# Mutating a minibinder against hydroxymethylglutaryl-CoA reductase

The target is hydroxymethylglutaryl-CoA reductase from the Terrabacteria group.

Target sequence: MPSFLLKRLYVKGSLRNNDDGFQLQLRNSLGSGYAREMLPLTLDGQEIPKENCSFVVEGKETRFTQVSPENPFTLALNRDTTLLVKGQTLSPGAHRIGIGFIVQGIGPLSFEVTDVLGDPV

Starting binder sequence: MVTSTFTVDRDGDRKYLRYSNDDGVTLELELNSDGIVTLRASRGDKRDEFNFNLSSEGMLLNIYRDLIEALDVPSDERAEIMDRAKAWLRENQ

Backbone model:
Amino acid sequence: MPSFLLKRLYVKGSLRNNDDGFQLQLRNSLGSGYAREMLPLTLDGQEIPKENCSFVVEGKETRFTQVSPENPFTLALNRDTTLLVKGQTLSPGAHRIGIGFIVQGIGPLSFEVTDVLGDPV
Amino acid sequence: MVTSTFTVDRDGDRKYLRYSNDDGVTLELELNSDGIVTLRASRGDKRDEFNFNLSSEGMLLNIYRDLIEALDVPSDERAEIMDRAKAWLRENQ
Repeated sequence: MPSFLLKRLYVKGSLRNNDDGFQLQLRNSLGSGYAREMLPLTLDGQEIPKENCSFVVEGKETRFTQVSPENPFTLALNRDTTLLVKGQTLSPGAHRIGIGFIVQGIGPLSFEVTDVLGDPV
Repeated sequence: MVTSTFTVDRDGDRKYLRYSNDDGVTLELELNSDGIVTLRASRGDKRDEFNFNLSSEGMLLNIYRDLIEALDVPSDERAEIMDRAKAWLRENQ
């Protein structure tokens, strides 16, 4: 079930196309934690293959497929994370993005945001 | 003025801390026999549920605080709600 609170992680206005796909930003304003698995992003209800999804923290890109208990995605407080999708760009207008992950001590969490595509990066 | 109620309940091995108010906010912490705390929060059509191991108390309290704010609980009650949650968790640890 998508969370209403977790939508606050999303940086409103951050949905943009880039050279070979699109991106959006999260900022963790909640408690710190570790996601031991990233779930595939969804775009307008359709699952995006994990191999096309990655995230950037402090300039380092990690593919969703590389996240594991031994190499977790860190949910550090007040840190920005850019989620990257390659292989498809978005048409103008509003899009729904689903985001999910499995967090140690909590389990699976997910949320969905709707935003309007902004100017390209 | 908003009227609110705190209750501490027990149903067998399950233990509860509940809060409700006249604005329609409900908050519940449920501890089961396996040491899992379930946080349920709602106001109208806004609903969230989170599960925590007792070892994740810090994250539970951070999320609880954020839910209290997001559901527009009166600001003069927020400290008491948090204090009661902390005390309840310690009593059952």

Every structure and outcome here is a computed prediction, not a measurement.

## Candidate 1: p.Asp66Asn

Given p.Asp66Asn, predicted binding rises, and this candidate becomes the baseline. Position 66, in the binder's first helix, rests against target Leu5 and Leu30 with either side chain, while binder Met59 gains contact with target Ser32. Asparagine keeps aspartate's shape without its charge, so it probably costs less to bury beside these leucines.

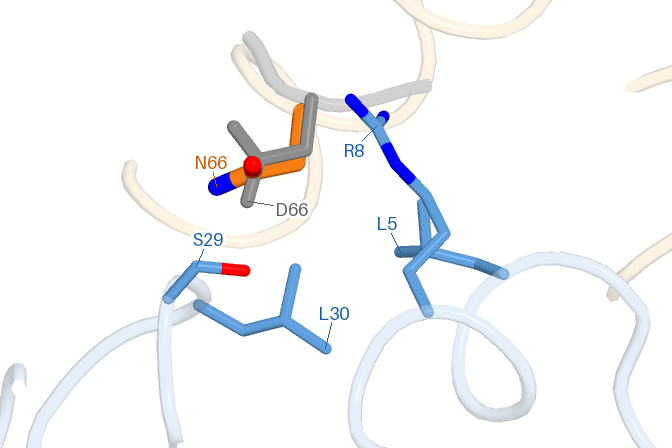
Binder p.Asp66Asn, with the old side chain gray, the new one orange, and target Leu5, Arg8, Ser29 and Leu30 blue. Only one of the repeated predictions is pictured each time, with dashes for its possible hydrogen bonds; the text goes by what most predictions agree on, which may be fewer bonds.

## Candidate 2: p.Asn51Glu + p.Asn66Gly

Once p.Asn51Glu + p.Asn66Gly is in the sequence, expected affinity is lower, so the baseline stands. Binder position 51, on strand 5, only grazes target Gly105 and Ile106 before and after. Gly66 gives up most of the contact with target Leu5 and Leu30. Glycine removes packing surface and tends to destabilize helices, though either mutation could be responsible.

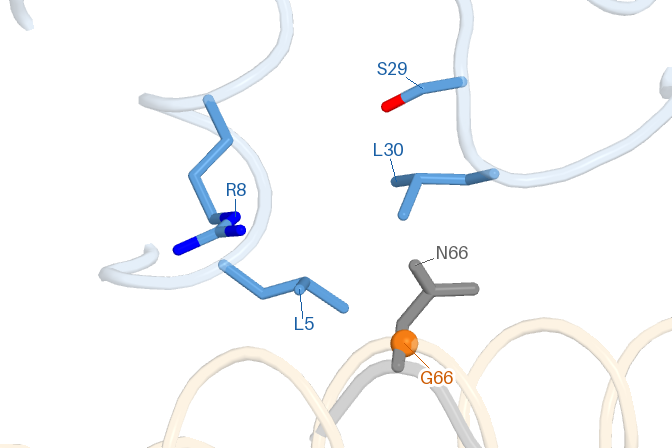
Binder p.Asn66Gly beside target Leu5, Arg8, Ser29 and Leu30.

## Candidate 3: p.Asn53Thr + p.Asn66Val

Modelled binding after p.Asn53Thr + p.Asn66Val is worse than the baseline's. On binder strand 5, Thr53 preserves the backbone-to-backbone hydrogen bond with target Gly105. Val66 still meets target Leu5 but loses Leu30, so a short, branched side chain may fit poorly here despite being hydrophobic.

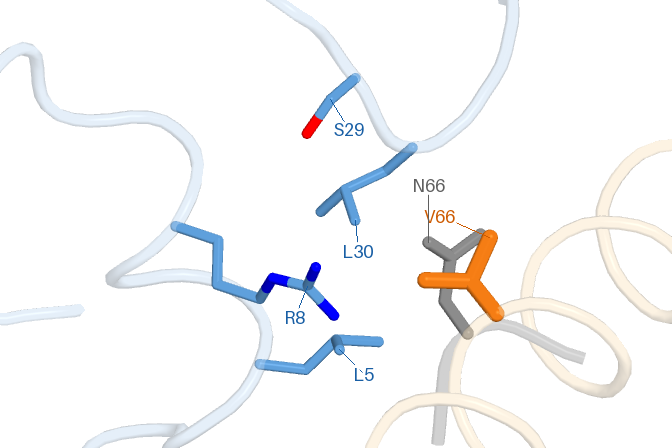
Binder p.Asn66Val with target Leu5, Arg8, Ser29 and Leu30.

## Candidate 4: p.Arg47Tyr + p.Asp48Asn

Strand 5 is altered by p.Arg47Tyr + p.Asp48Asn, and the binder's predicted grip is greatly loosened. No reliable bound arrangement emerges. In the baseline, binder Arg47 only brushes target Phe4, whereas Asp48 hydrogen-bonds to target Ser3 and the backbone of Phe4 and Leu5. A carboxylate suits the exposed backbone amides at the start of a helix, making its loss the likelier cause.

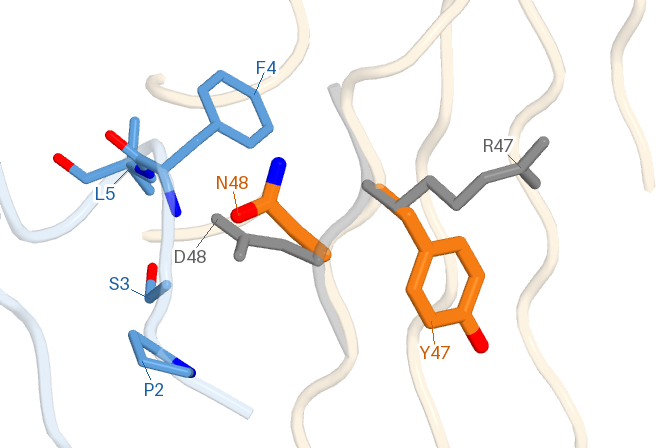
Binder p.Arg47Tyr + p.Asp48Asn laid onto the baseline pose, with target Pro2, Ser3, Phe4 and Leu5.

## Candidate 5: p.Asn53Ala + p.Asn66Phe

If p.Asn53Ala + p.Asn66Phe is introduced, the computed verdict for binding is impairment. Binder Phe66 keeps contact with target Leu5 and Leu30, but Ala53 loses the backbone hydrogen bond to target Gly105, and binder Met59 leaves target Ser32. Alanine can form that bond too, so its loss suggests a shift in how the binder sits.

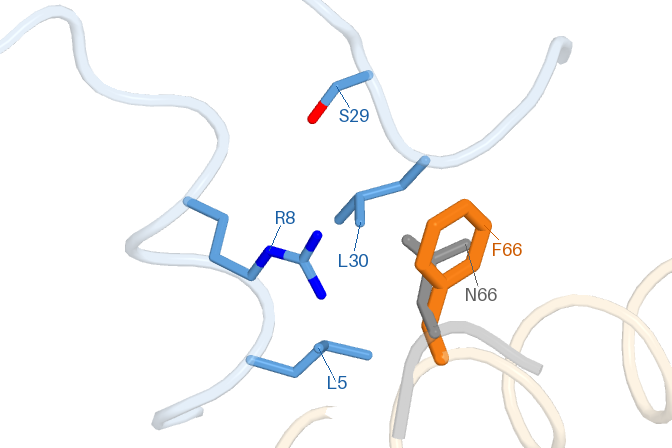
Binder p.Asn66Phe near target Leu5, Arg8, Ser29 and Leu30.

## Candidate 6: p.Phe50Asp

Think of p.Phe50Asp as a major downgrade to predicted binding. Phe50, on binder strand 5, normally nestles against target Leu6 and Leu109; with aspartate there, the binder cannot be placed with confidence. The likely problem is that a small charged group replaces a large ring on a greasy surface.

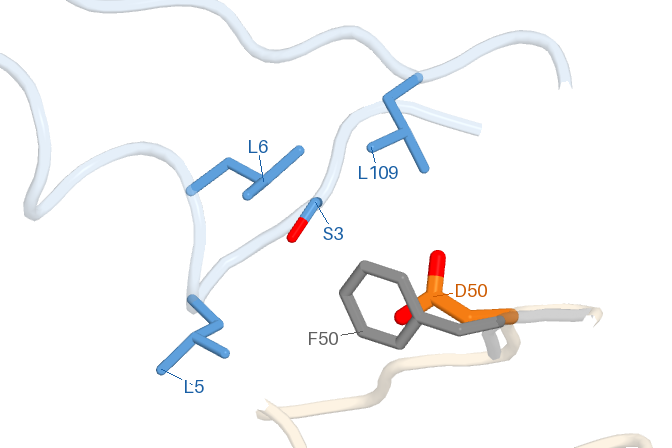
Binder p.Phe50Asp laid onto the baseline pose, with target Ser3, Leu5, Leu6 and Leu109.

## Candidate 7: p.Arg47Ser + p.Leu67Met

Given p.Arg47Ser + p.Leu67Met, modelled binding drops sharply. Binder position 47 stays at the fringe of target Phe4, and Met67, in the first helix, meets target Phe4 and Leu5 just as leucine does. The contacts explain neither the drop nor which mutation causes it.

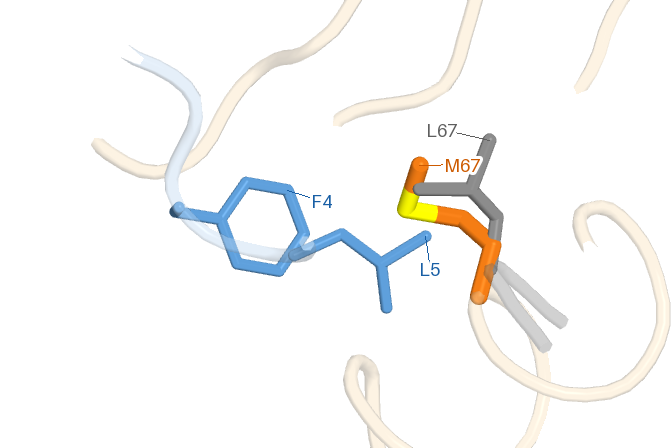
Binder p.Leu67Met with target Phe4 and Leu5.

## Candidate 8: p.Arg47Trp + p.Asn51Met

Once p.Arg47Trp + p.Asn51Met is in place, predicted affinity is much lower. Binder Trp47 reaches target Pro2, while Met51 merely skims target Ile106. Binder Asp48 trades its original hydrogen bond with target Ser3 for one to that residue's backbone. The bulky ring may disturb its neighbour's bonding, although the two mutations cannot be separated.

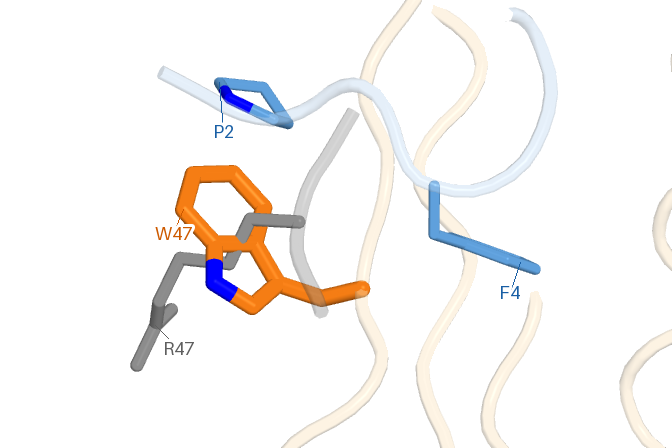
Binder p.Arg47Trp beside target Pro2 and Phe4.

## Candidate 9: p.Thr7Asn + p.Asn62Asp

Computed binding after p.Thr7Asn + p.Asn62Asp is better than the baseline's, and both mutations carry forward. Binder position 7, on strand 1, has no lasting target contact either way. In the first helix, position 62 goes from brushing target Leu30 and Gly31 to sitting against Gly31, while binder Met59 loses target Ser32. A closer fit to this target loop may explain the gain, but Asn7 could contribute indirectly.

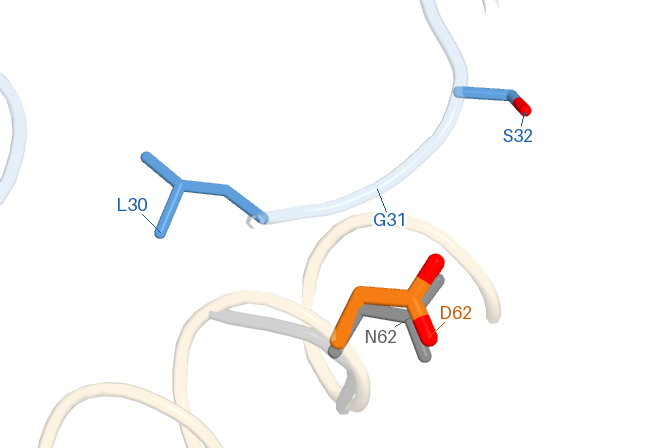
Binder p.Asn62Asp with target Leu30, Gly31 and Ser32.

## Candidate 10: p.Asp22Ser + p.Asn53Glu

The binder is altered by p.Asp22Ser + p.Asn53Glu. Its predicted grip tightens, and both mutations join the baseline. Binder loop position 22 makes no steady contact before or after. Glu53 retains the backbone hydrogen bond to target Gly105 and now also lies against that residue. The longer side chain may help by covering the exposed glycine, though the credit belongs to the pair.

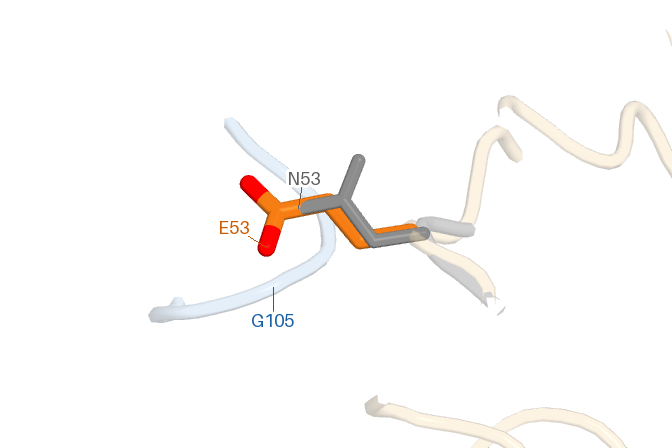
Binder p.Asn53Glu beside target Gly105.

## Candidate 11: p.Asp62Ser + p.Ala70Tyr

With p.Asp62Ser + p.Ala70Tyr in the first helix, the predicted verdict for binding is severe impairment. Binder Ser62 hydrogen-bonds to the backbone of target Leu30, and Tyr70 presses on target Phe4, Leu5 and Arg8, which alanine hardly reaches. However, binder Ile63 loses target Leu5, and binder Leu67 and Leu71 lose target Phe4. The tyrosine may be wedging the helix away from its hydrophobic seat.

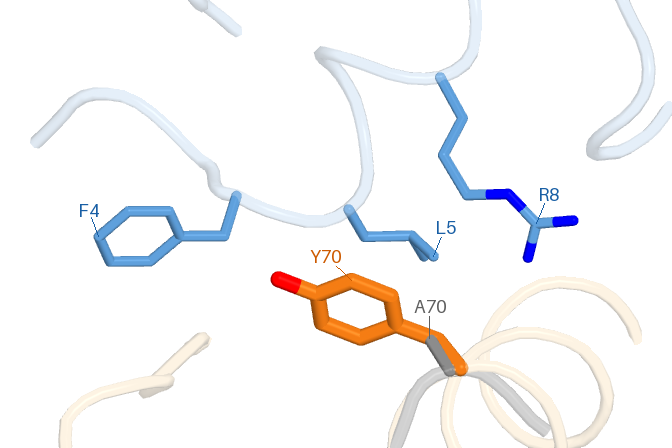
Binder p.Ala70Tyr with target Phe4, Leu5 and Arg8.

## Candidate 12: p.Met59Gln

Think of p.Met59Gln as roughly neutral for modelled binding; it is not kept. Gln59, in the binder's first helix, preserves methionine's contact with target Ile106 and adds a hydrogen bond to the backbone of target Gln104. That bond may only repay the cost of stripping water from the amide.

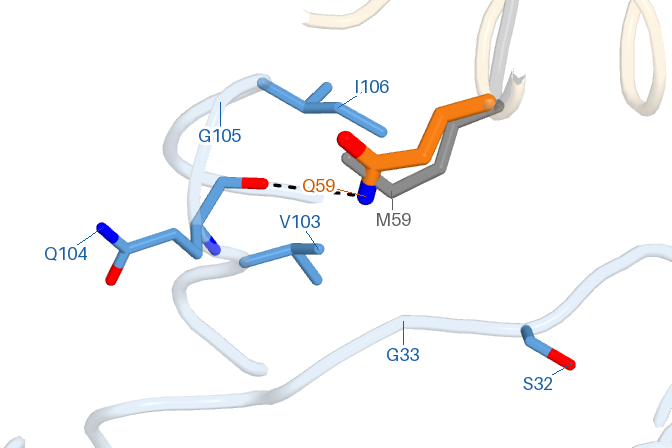
Binder p.Met59Gln among target Ser32, Gly33, Val103, Gln104, Gly105 and Ile106.

## Candidate 13: p.Asn66Trp

Given p.Asn66Trp, expected binding drops steeply. In the current baseline, binder Asn66 touches target Leu5 and Leu30 and also hydrogen-bonds to the Leu30 backbone. Tryptophan adds contact with target Ser29 but forfeits that bond. Binder Glu53, Asp62 and Ile63 also lose their packing against target Gly105, Gly31 and Leu5, respectively, suggesting that the ring is too large for the site.

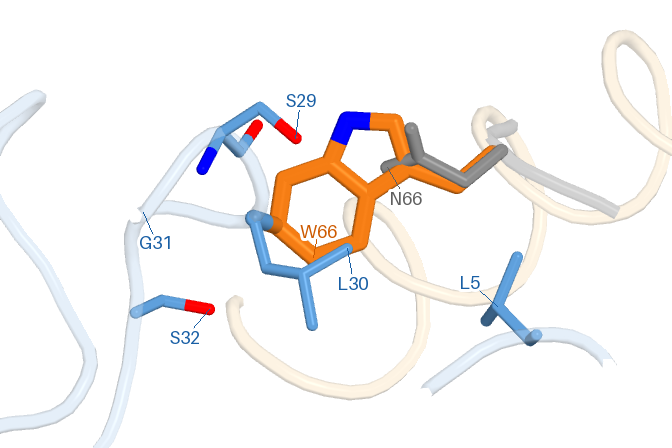
Binder p.Asn66Trp with target Leu5, Ser29, Leu30, Gly31 and Ser32.

## Candidate 14: p.Asp62Leu

Once p.Asp62Leu is in the sequence, computed affinity is far lower. Both binder side chains lie against target Gly31, so the contacts offer no explanation. One possibility is that aspartate's charge and compact shape suit this loop's exposed backbone better than a hydrocarbon does.

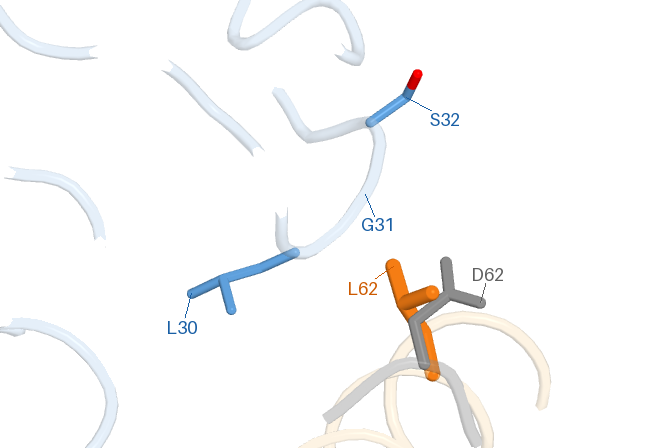
Binder p.Asp62Leu near target Leu30, Gly31 and Ser32.

## Candidate 15: p.Glu69Asp + p.Glu91Ala

Predicted binding after p.Glu69Asp + p.Glu91Ala is on par with the baseline's, and neither mutation is kept. Asp69, in the binder's first helix, forms a salt bridge with target Arg8 where glutamate has no stable contact. Position 91, in the second helix, remains uninvolved. Salt bridges at an interface's edge often add little because water competes for both charges, which may apply here.

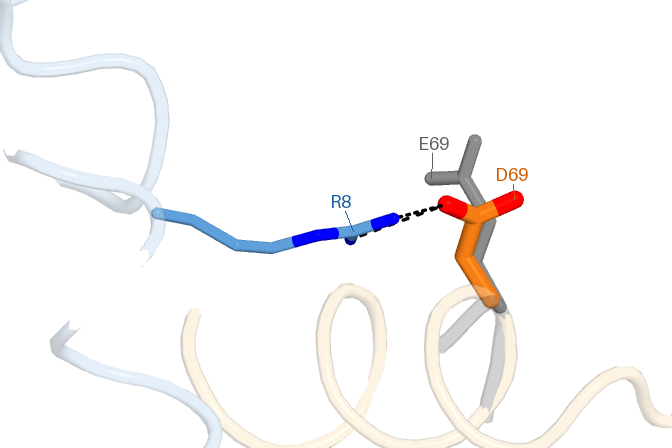
Binder p.Glu69Asp with target Arg8.

## Candidate 16: p.Asn51Leu + p.Glu53Asn

The binder is altered by p.Asn51Leu + p.Glu53Asn, and its modelled grip loosens greatly. Leu51, like asparagine, only skirts target Gly105 and Ile106. Returning position 53 to asparagine comes with loss of both the packing and the backbone bond at target Gly105. Earlier designs make that bond with Asn53, so Leu51 may share the blame.

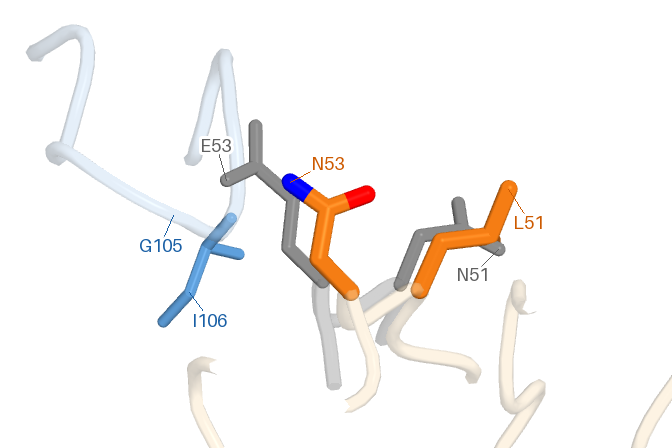
Binder p.Asn51Leu + p.Glu53Asn beside target Gly105 and Ile106.

## Candidate 17: p.Phe50Ile + p.Ser56Leu

If p.Phe50Ile + p.Ser56Leu is introduced, the expected result is a large impairment of binding. Binder loop position 56 touches target Gly105 either way. Ile50 loses target Leu6 and only grazes Ile106 and Leu109, while binder Ile63 loses target Leu5. Hydrophobicity without phenylalanine's reach seems insufficient at position 50, though Leu56 may also contribute.

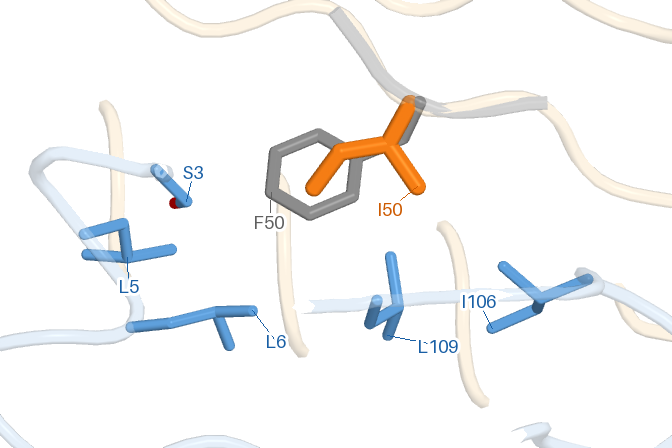
Binder p.Phe50Ile with target Ser3, Leu5, Leu6, Ile106 and Leu109.

## Candidate 18: p.Leu67Phe

Think of p.Leu67Phe as a downgrade to predicted binding. Both binder side chains meet target Phe4 and Leu5, so no lost contact accounts for it. The larger, flat ring may simply fit less comfortably than leucine.

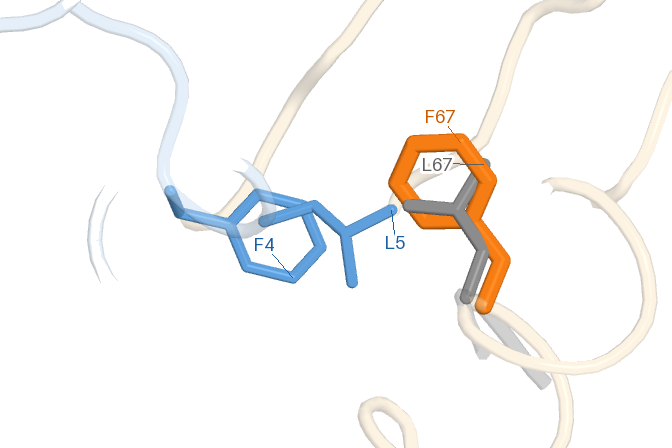
Binder p.Leu67Phe beside target Phe4 and Leu5.

## Candidate 19: p.Ile63Val

Given p.Ile63Val, computed binding drops, and the baseline stands. Ile63, in the binder's first helix, sits against target Leu5, which valine scarcely reaches. Valine is just one carbon smaller, so the loss probably reflects a gap in the hydrophobic packing.

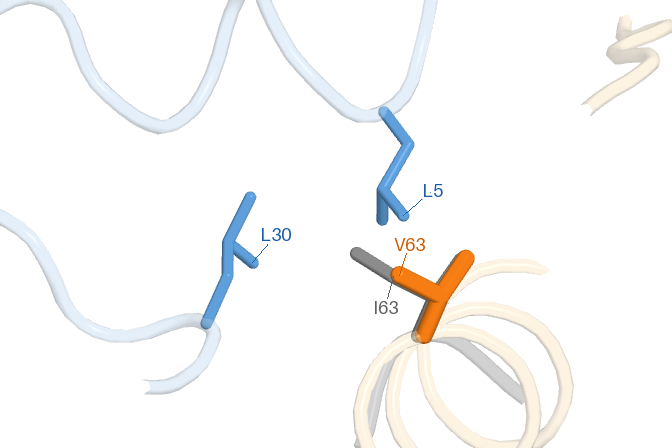
Binder p.Ile63Val with target Leu5 and Leu30.

## The resulting design

The best design overall is candidate 10, carrying p.Thr7Asn + p.Asp22Ser + p.Asn53Glu + p.Asn62Asp + p.Asp66Asn. Its predicted binding is far better than the starting binder's, and its interface is modelled with confidence.

Final binder sequence: MVTSTFNVDRDGDRKYLRYSNSDGVTLELELNSDGIVTLRASRGDKRDEFNFELSSEGMLLDIYRNLIEALDVPSDERAEIMDRAKAWLRENQ

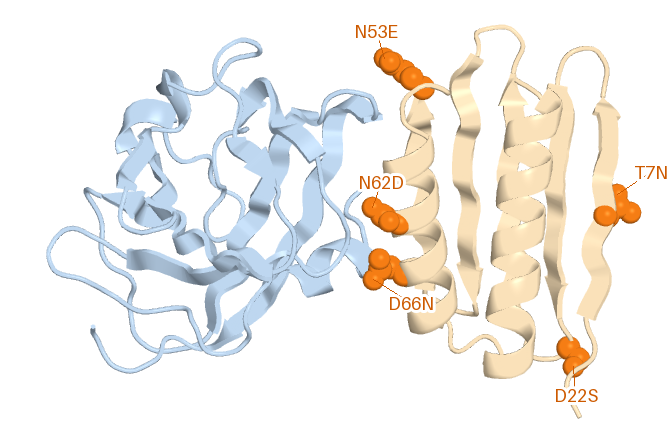
The whole final complex, with the target pale blue, the binder pale orange, and side chains that differ from the start as orange spheres.

## What this target wants from a binder

The predictions favor closely fitted hydrophobic side chains at the centre of the interface. Binder Phe50 covers target Leu6 and Leu109, binder Ile63 and Leu67 meet target Leu5, and binder Lys46, Leu67 and Leu71 surround target Phe4. Binder Phe52 and Met59 cover target Ile106, with glutamine tolerated at 59. Size appears to matter in both directions, since trimming 63 and enlarging 67 each lower predicted binding.

Around that centre, they favor polar binder residues facing target backbone: Asp48 at the start of the helix bearing target Phe4 and Leu5, Glu53 at target Gly105, Asp62 at target Gly31, and a neutral, modestly sized Asn66 at target Leu30. Single mutations support the choices at 62 and 66, whereas those at 48 and 53 rest on paired changes.

They disfavor aspartate at binder position 50, leucine at 62 and tryptophan at 66. Every candidate that changes 47 or 51, or enlarges 70, also fares worse, although always alongside another mutation. An added hydrogen bond or salt bridge does not reliably improve predicted binding, and new contacts that come at the expense of existing packing are best avoided.